Mutating a nanobody against a PPC domain-containing protein

The target is a PPC domain-containing protein, and the sequence used here may be a single domain of it: MGRVVYARIAPNEDLVLGVEKLCLAEGFRNAFVRGALGSLVDACLGTRSGAFLQIRGPAVEIVSIAGEVRAQPDGSLRASLTGVVADTEGSVYGGPFIAGANPVCMTFEVTLEEWLPAEKPQAA

The binder is a nanobody (VHH) that starts from this sequence: QVQLAESGGGLVQPGGSLRLSCSASGGTDSINAMGWYRQAPGKQRELVASILFIGNGRTNYADSVKGRFTISRDNVEKRVYLEMNNLKPEDTAVYYCNAREVFDQYWGQGTQVTVSS

The predicted pose of the binder on its target:
């Protein structure tokens, strides 16, 4: 296992894109989200049908979040984050966070752990 | 299935402007966002700007381009545009169109933007 980083995503920056940006800045090619605390201005989660759920703020609480960031063959990073949020009216929603649609409200703190794949010998 | 076609790159002097365009085809009903990333030699591909095709069309910009670049969309035609103003040498890169669905994403082949005097 690689490095562990504790970092903050600033207000009004996107949760998903922000995690990708943090991994890029730290030089992580593969990472797990080990834990997070924070709230969103609004939240937007996907469904299995391909639709989306819009959860309006002003302060949507992140109850839990899990996922990973993976390097792609083209060199880009992709975060796949899922979790549970609660709105101010007492409703709870779960699903994958839609990239670009989940702005951080006041603070969002995240712990990222680098995952280093095992190196294999190349064929001669 | 989704195919992306970019256009509008080229060579421009510092302070100049360019407009990139990208169109999506081939099963586009599930696209929830489009945008651009860029990759300079020796660097990883980084987000430049994105715009949602769902909800209110929220935009996201890299800090380095805020105030200079503007992303816009045509939701009917599934096109996205990037207006790049006050271009700087550090904006030189290959710009890739990106489209996201809930579980998948797609990339264009890239268009070169070069800012040089």

The site on the target includes a helix bearing L17, E20, K21 and L24, strand residues such as C44, F52, R78 and P96, and loops around N12, D74 and I98 to P103. Every structure here is computed, and every effect on binding is a judgment drawn from how a structure prediction model rates the interface, with nothing measured.

In the starting model, the binder's CDR2 lies against target N12, F52, G100, A101 and P103, while CDR3 reaches E20, G46, P96 and A99, and CDR1 meets I98. The framework takes part too, resting on the target's helix and on D74 and S76. Each variant is made from the running best, initially the starting design, and compared with it.

V102->S, in CDR3, comes out behind in the prediction. The valine sits against target G46, G50 and I98, whereas the serine only grazes G46, P96 and I98. A small polar side chain probably covers this largely nonpolar surface less well.

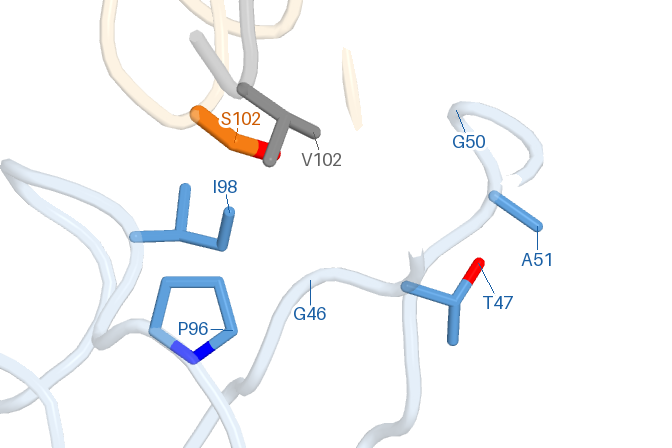
V102->S is shown with the old side chain in gray, the new one in orange, and target residues including G46, G50, P96 and I98 in blue. In every panel, a dashed line is a polar contact in that particular model; the text counts only contacts that most of the models share.

With R58->D in CDR2, predicted affinity decreases sharply. The arginine hydrogen-bonds to target N12, including its backbone, and lies against P103. The aspartate loses these contacts and just brushes target G100, while binder V102 shifts from target G46 to P96. Aspartate seems too short to replace arginine, and it cannot donate hydrogen bonds through its charged side chain.

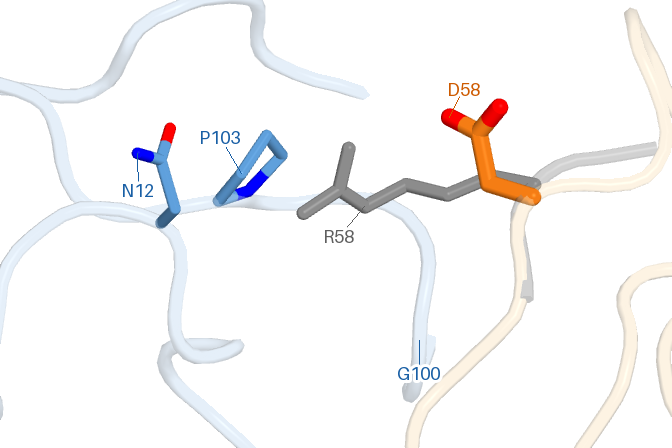
R58->D is shown with target N12, G100 and P103.

L52->F, in CDR2, is far inferior by the score. The leucine rests on target G100 and A101. The phenylalanine keeps A101 but trades G100 for C44 and I98, and binder N32 gains contact with target F52. The added contacts bring no net benefit, perhaps because a rigid ring cannot settle against the loop backbone at target G100 as leucine does.

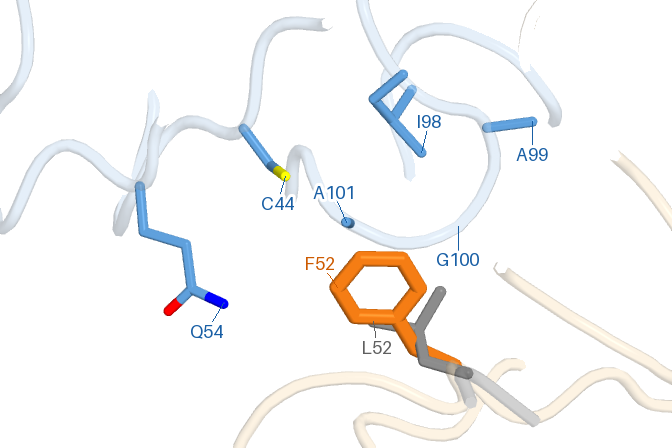
L52->F is shown with target C44, I98, G100 and A101.

For R58->Q, the predicted effect is negative. Glutamine makes only glancing contact with target G100, A101 and P103, the hydrogen bonding to N12 disappears, and binder V102 loses target I98. Being polar is apparently not enough without arginine's reach or charge. The penalty is smaller than for aspartate, possibly because glutamine brings no negative charge toward the target loop carrying E13 and D14.

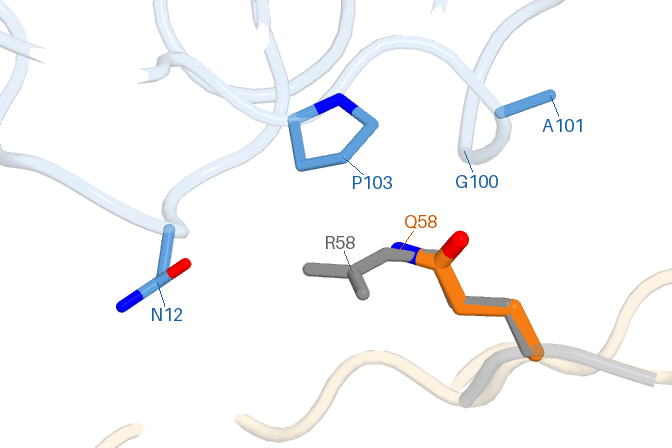
R58->Q is shown with target N12, G100, A101 and P103.

With R100->E in CDR3, the modelled interaction gets much weaker. The arginine forms a salt bridge with target E20 and leans on A99. The variant cannot be placed reliably on the target, so its contacts are unknown. A likely cause is that reversing the charge turns attraction to E20 into repulsion.

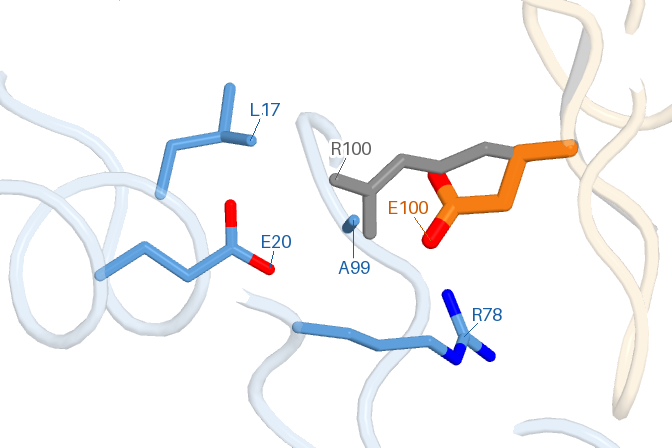
R100->E is shown laid onto the earlier design's pose, with target L17, E20, R78 and A99.

S50->Y, in CDR2, comes out about level in the prediction and is not kept. The serine scarcely reaches target L17, while the tyrosine lies against L17, A99 and G100. There appears to be room for a ring here, but the contacts do not explain why filling it brings no gain.

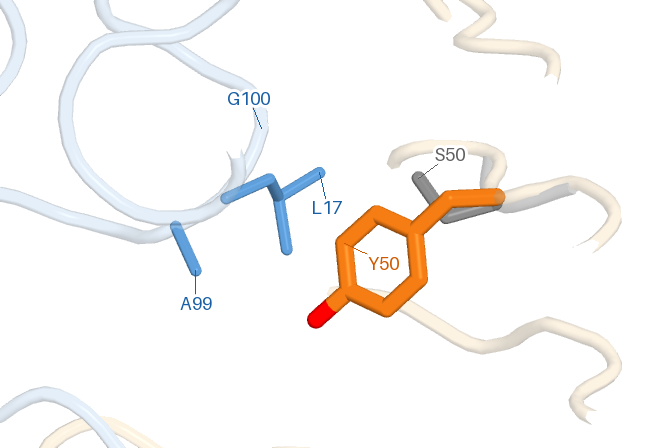
S50->Y is shown with target L17, A99 and G100.

I54->R, in CDR2, has a strongly negative predicted effect. The isoleucine sits against the ring of target F52, and with arginine the model finds no dependable binding arrangement. Burying a charge on this hydrophobic spot is plausibly costly, since arginine must shed its surrounding water to get there.

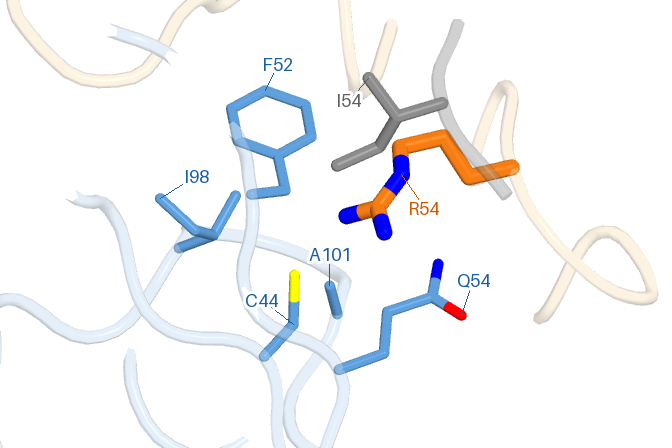
I54->R is shown with target C44, F52, Q54 and I98.

A33->L, in CDR1, comes out ahead in the prediction and becomes the running best. The alanine has no consistent contact with the target, whereas the leucine reaches A99, and binder V102 also gains contact with target P96. The longer nonpolar side chain probably fills unused space beside the target loop, with no existing contact sacrificed.

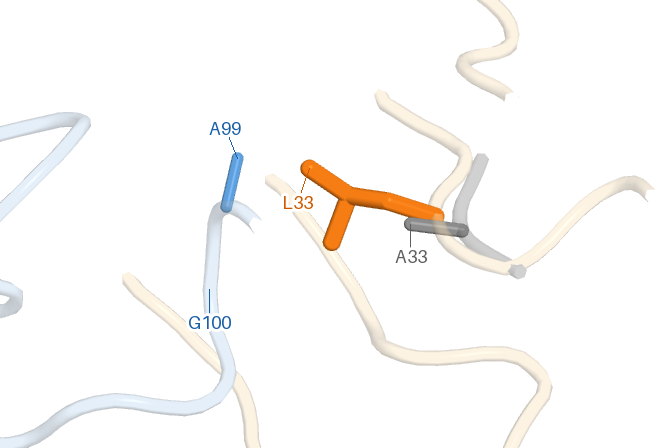
A33->L is shown with target A99 and G100.

R100->I, made on the design that now carries L33, is far inferior by the score. Here the arginine pairs with target E20 and lies against A99 and R78, close to the latter's positive charge. The isoleucine variant yields no trustworthy pose. Since a neutral replacement fares badly just as the acidic one does, losing the salt bridge may be damaging enough by itself, outweighing any relief of repulsion from R78.

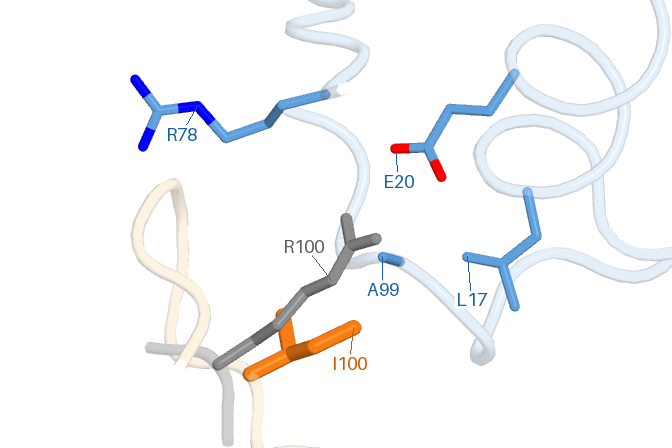
R100->I is shown with target L17, E20, R78 and A99.

With G55->L in CDR2, predicted affinity increases, and the running best now carries A33->L/G55->L. The glycine makes no lasting contact, but the leucine lies across target C44, F52 and Q54. Its neighbour, binder I54, also picks up target I98. The gain likely comes from extending the hydrophobic contact around target F52 from a position that previously had no side chain.

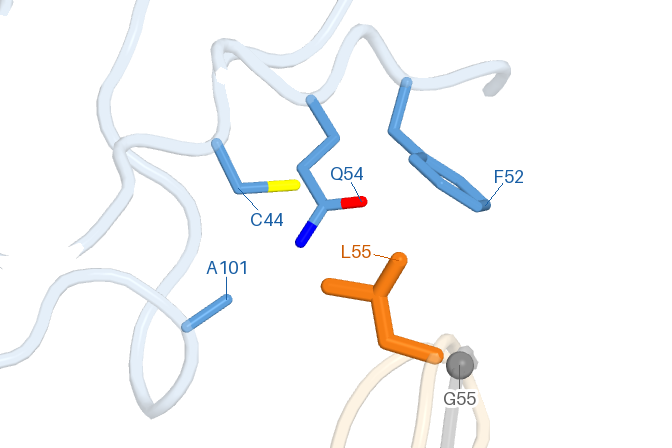
G55->L is shown with target C44, F52, Q54 and A101.

S30->T, in CDR1, leaves predicted affinity about the same and is not carried forward. Neither serine nor threonine holds a contact with the target, which probably explains the indifference. Binder V102 gains contact with target G50, to no evident benefit.

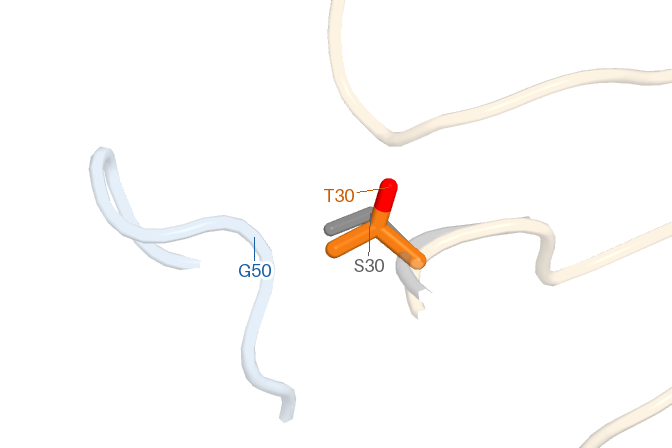
S30->T is shown with target G50.

L52->F, this time alongside binder L33 and L55, comes out far behind in the prediction. The ring again gives up target G100, lying on I98 and A101. Binder N32 moves from target I98 to F52, binder I54 loses I98, and binder L55 loses C44. A new backbone hydrogen bond between binder F103 and target R78 does not compensate. The ring seems to crowd its neighbours, and the added leucines do not rescue it.

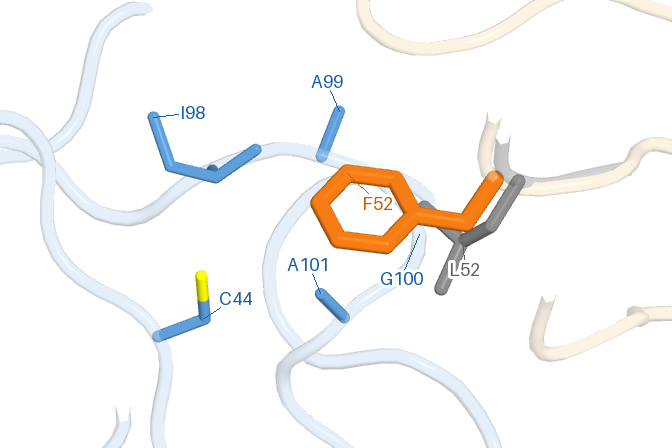
L52->F is shown with target C44, I98, A99, G100 and A101.

For D104->E, in CDR3, the predicted effect is neutral, so the running best stands. Both side chains only skim target R78. The charge is preserved, and the extra length does not produce a salt bridge.

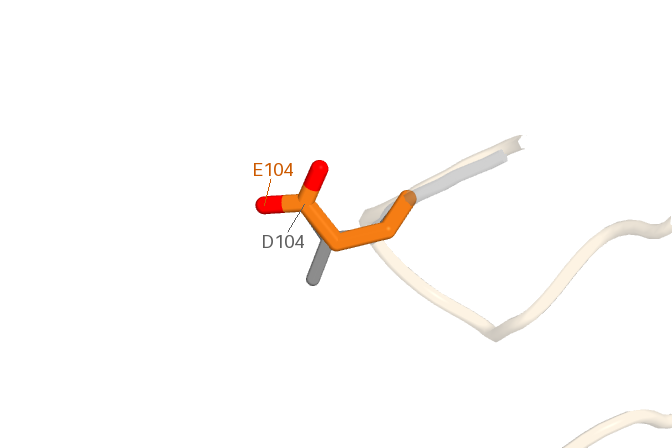
D104->E is shown with no target residue near enough to be drawn.

L33->I is roughly equal by the score, and leucine stays. In the running best, the leucine nestles against target L17 and A99, while the isoleucine makes only light contact with L17, A99 and G100. Binder V102 gains target G50 but loses a backbone hydrogen bond with R78. The looser contacts carry no clear cost, which suggests that nonpolar bulk matters more here than exact shape.

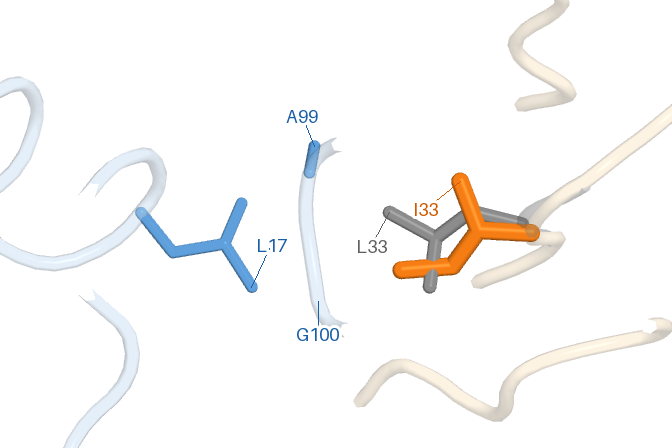
L33->I is shown with target L17, A99 and G100.

With S30->G, the modelled interaction is essentially unchanged, and the serine is retained. Glycine, like serine, forms no stable contact with the target. Together with the threonine result, this suggests that the position contributes little to the interface.

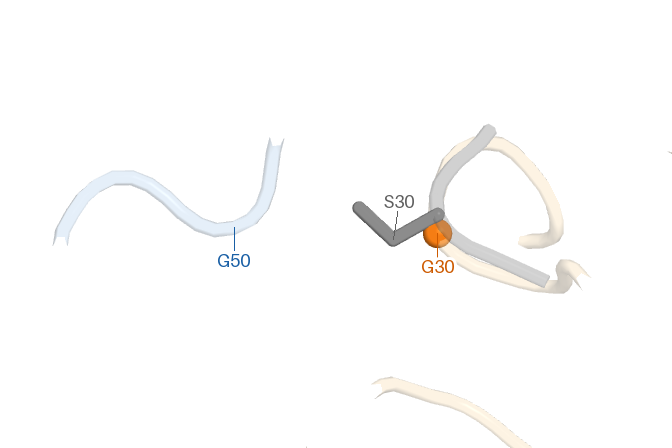
S30->G is shown with target G50.

F103->Y, in CDR3, comes out about even in the prediction and is not adopted. The phenylalanine rests against target R48 and P96, whereas the tyrosine only brushes R78 and P96. Either ring seems acceptable, though the contacts do not show why the lighter packing goes unpenalized.

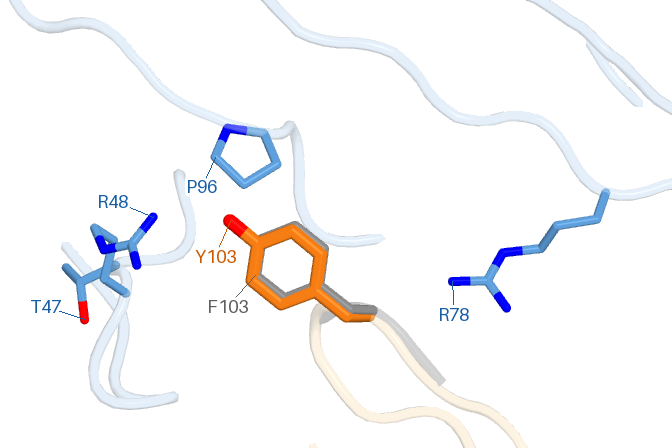
F103->Y is shown with target T47, R48, R78 and P96.

With L52->Y, predicted affinity decreases steeply. Like phenylalanine, tyrosine keeps target A101 and exchanges G100 for I98, which binder I54 then loses. The backbone hydrogen bond with target R78 passes from binder V102 to F103, and binder R100 no longer sits close to that arginine. Every aromatic variant at this position loses target G100, which points to ring size and shape as the problem.

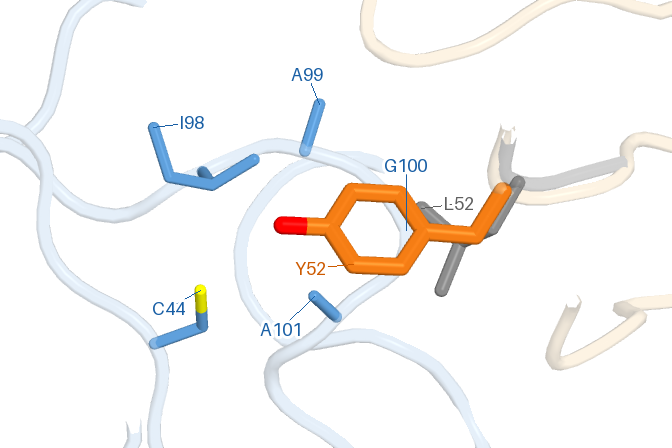
L52->Y is shown with target C44, I98, A99, G100 and A101.

The best design overall carries A33->L/G55->L. It is far superior to the start by the score, and its interface is predicted with confidence. Its sequence is: QVQLAESGGGLVQPGGSLRLSCSASGGTDSINLMGWYRQAPGKQRELVASILFILNGRTNYADSVKGRFTISRDNVEKRVYLEMNNLKPEDTAVYYCNAREVFDQYWGQGTQVTVSS

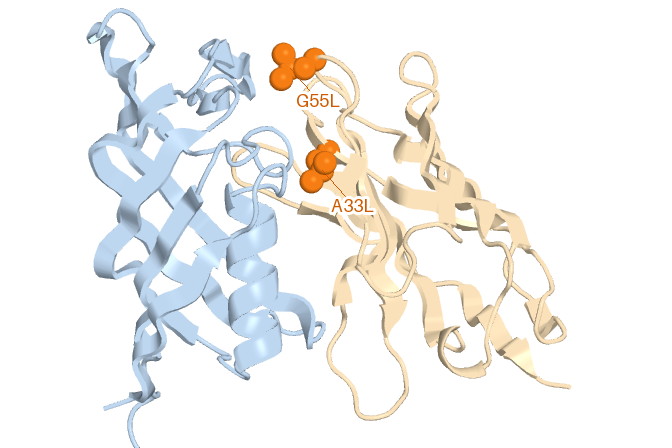
The whole final complex is shown with the target in pale blue, the binder in pale orange and the side chains from A33->L/G55->L as orange spheres.

Against this target, the predictions favor aliphatic side chains over the patch formed by target C44, F52 and I98 to A101. On the binder, that means leucine at 52, isoleucine at 54, leucine at 55, and leucine or isoleucine at 33. Both predicted gains come from adding nonpolar bulk where a small residue made no steady contact, although tyrosine at binder position 50 shows that more contact does not always help. Near target P96, the predictions prefer valine to serine at binder position 102 and accept phenylalanine or tyrosine at 103.

They also favor keeping binder R58, which hydrogen-bonds to target N12, and binder R100, which pairs with target E20. Binder positions 30 and 104 tolerate the modest changes tried. Framework contacts, such as binder D63 with target K21 and binder W107 with target D74, persist but are untested. The changes to avoid, by these predictions, are an aromatic ring at binder position 52, arginine at 54, a small polar residue at 102, and the loss of arginine at 58 or 100.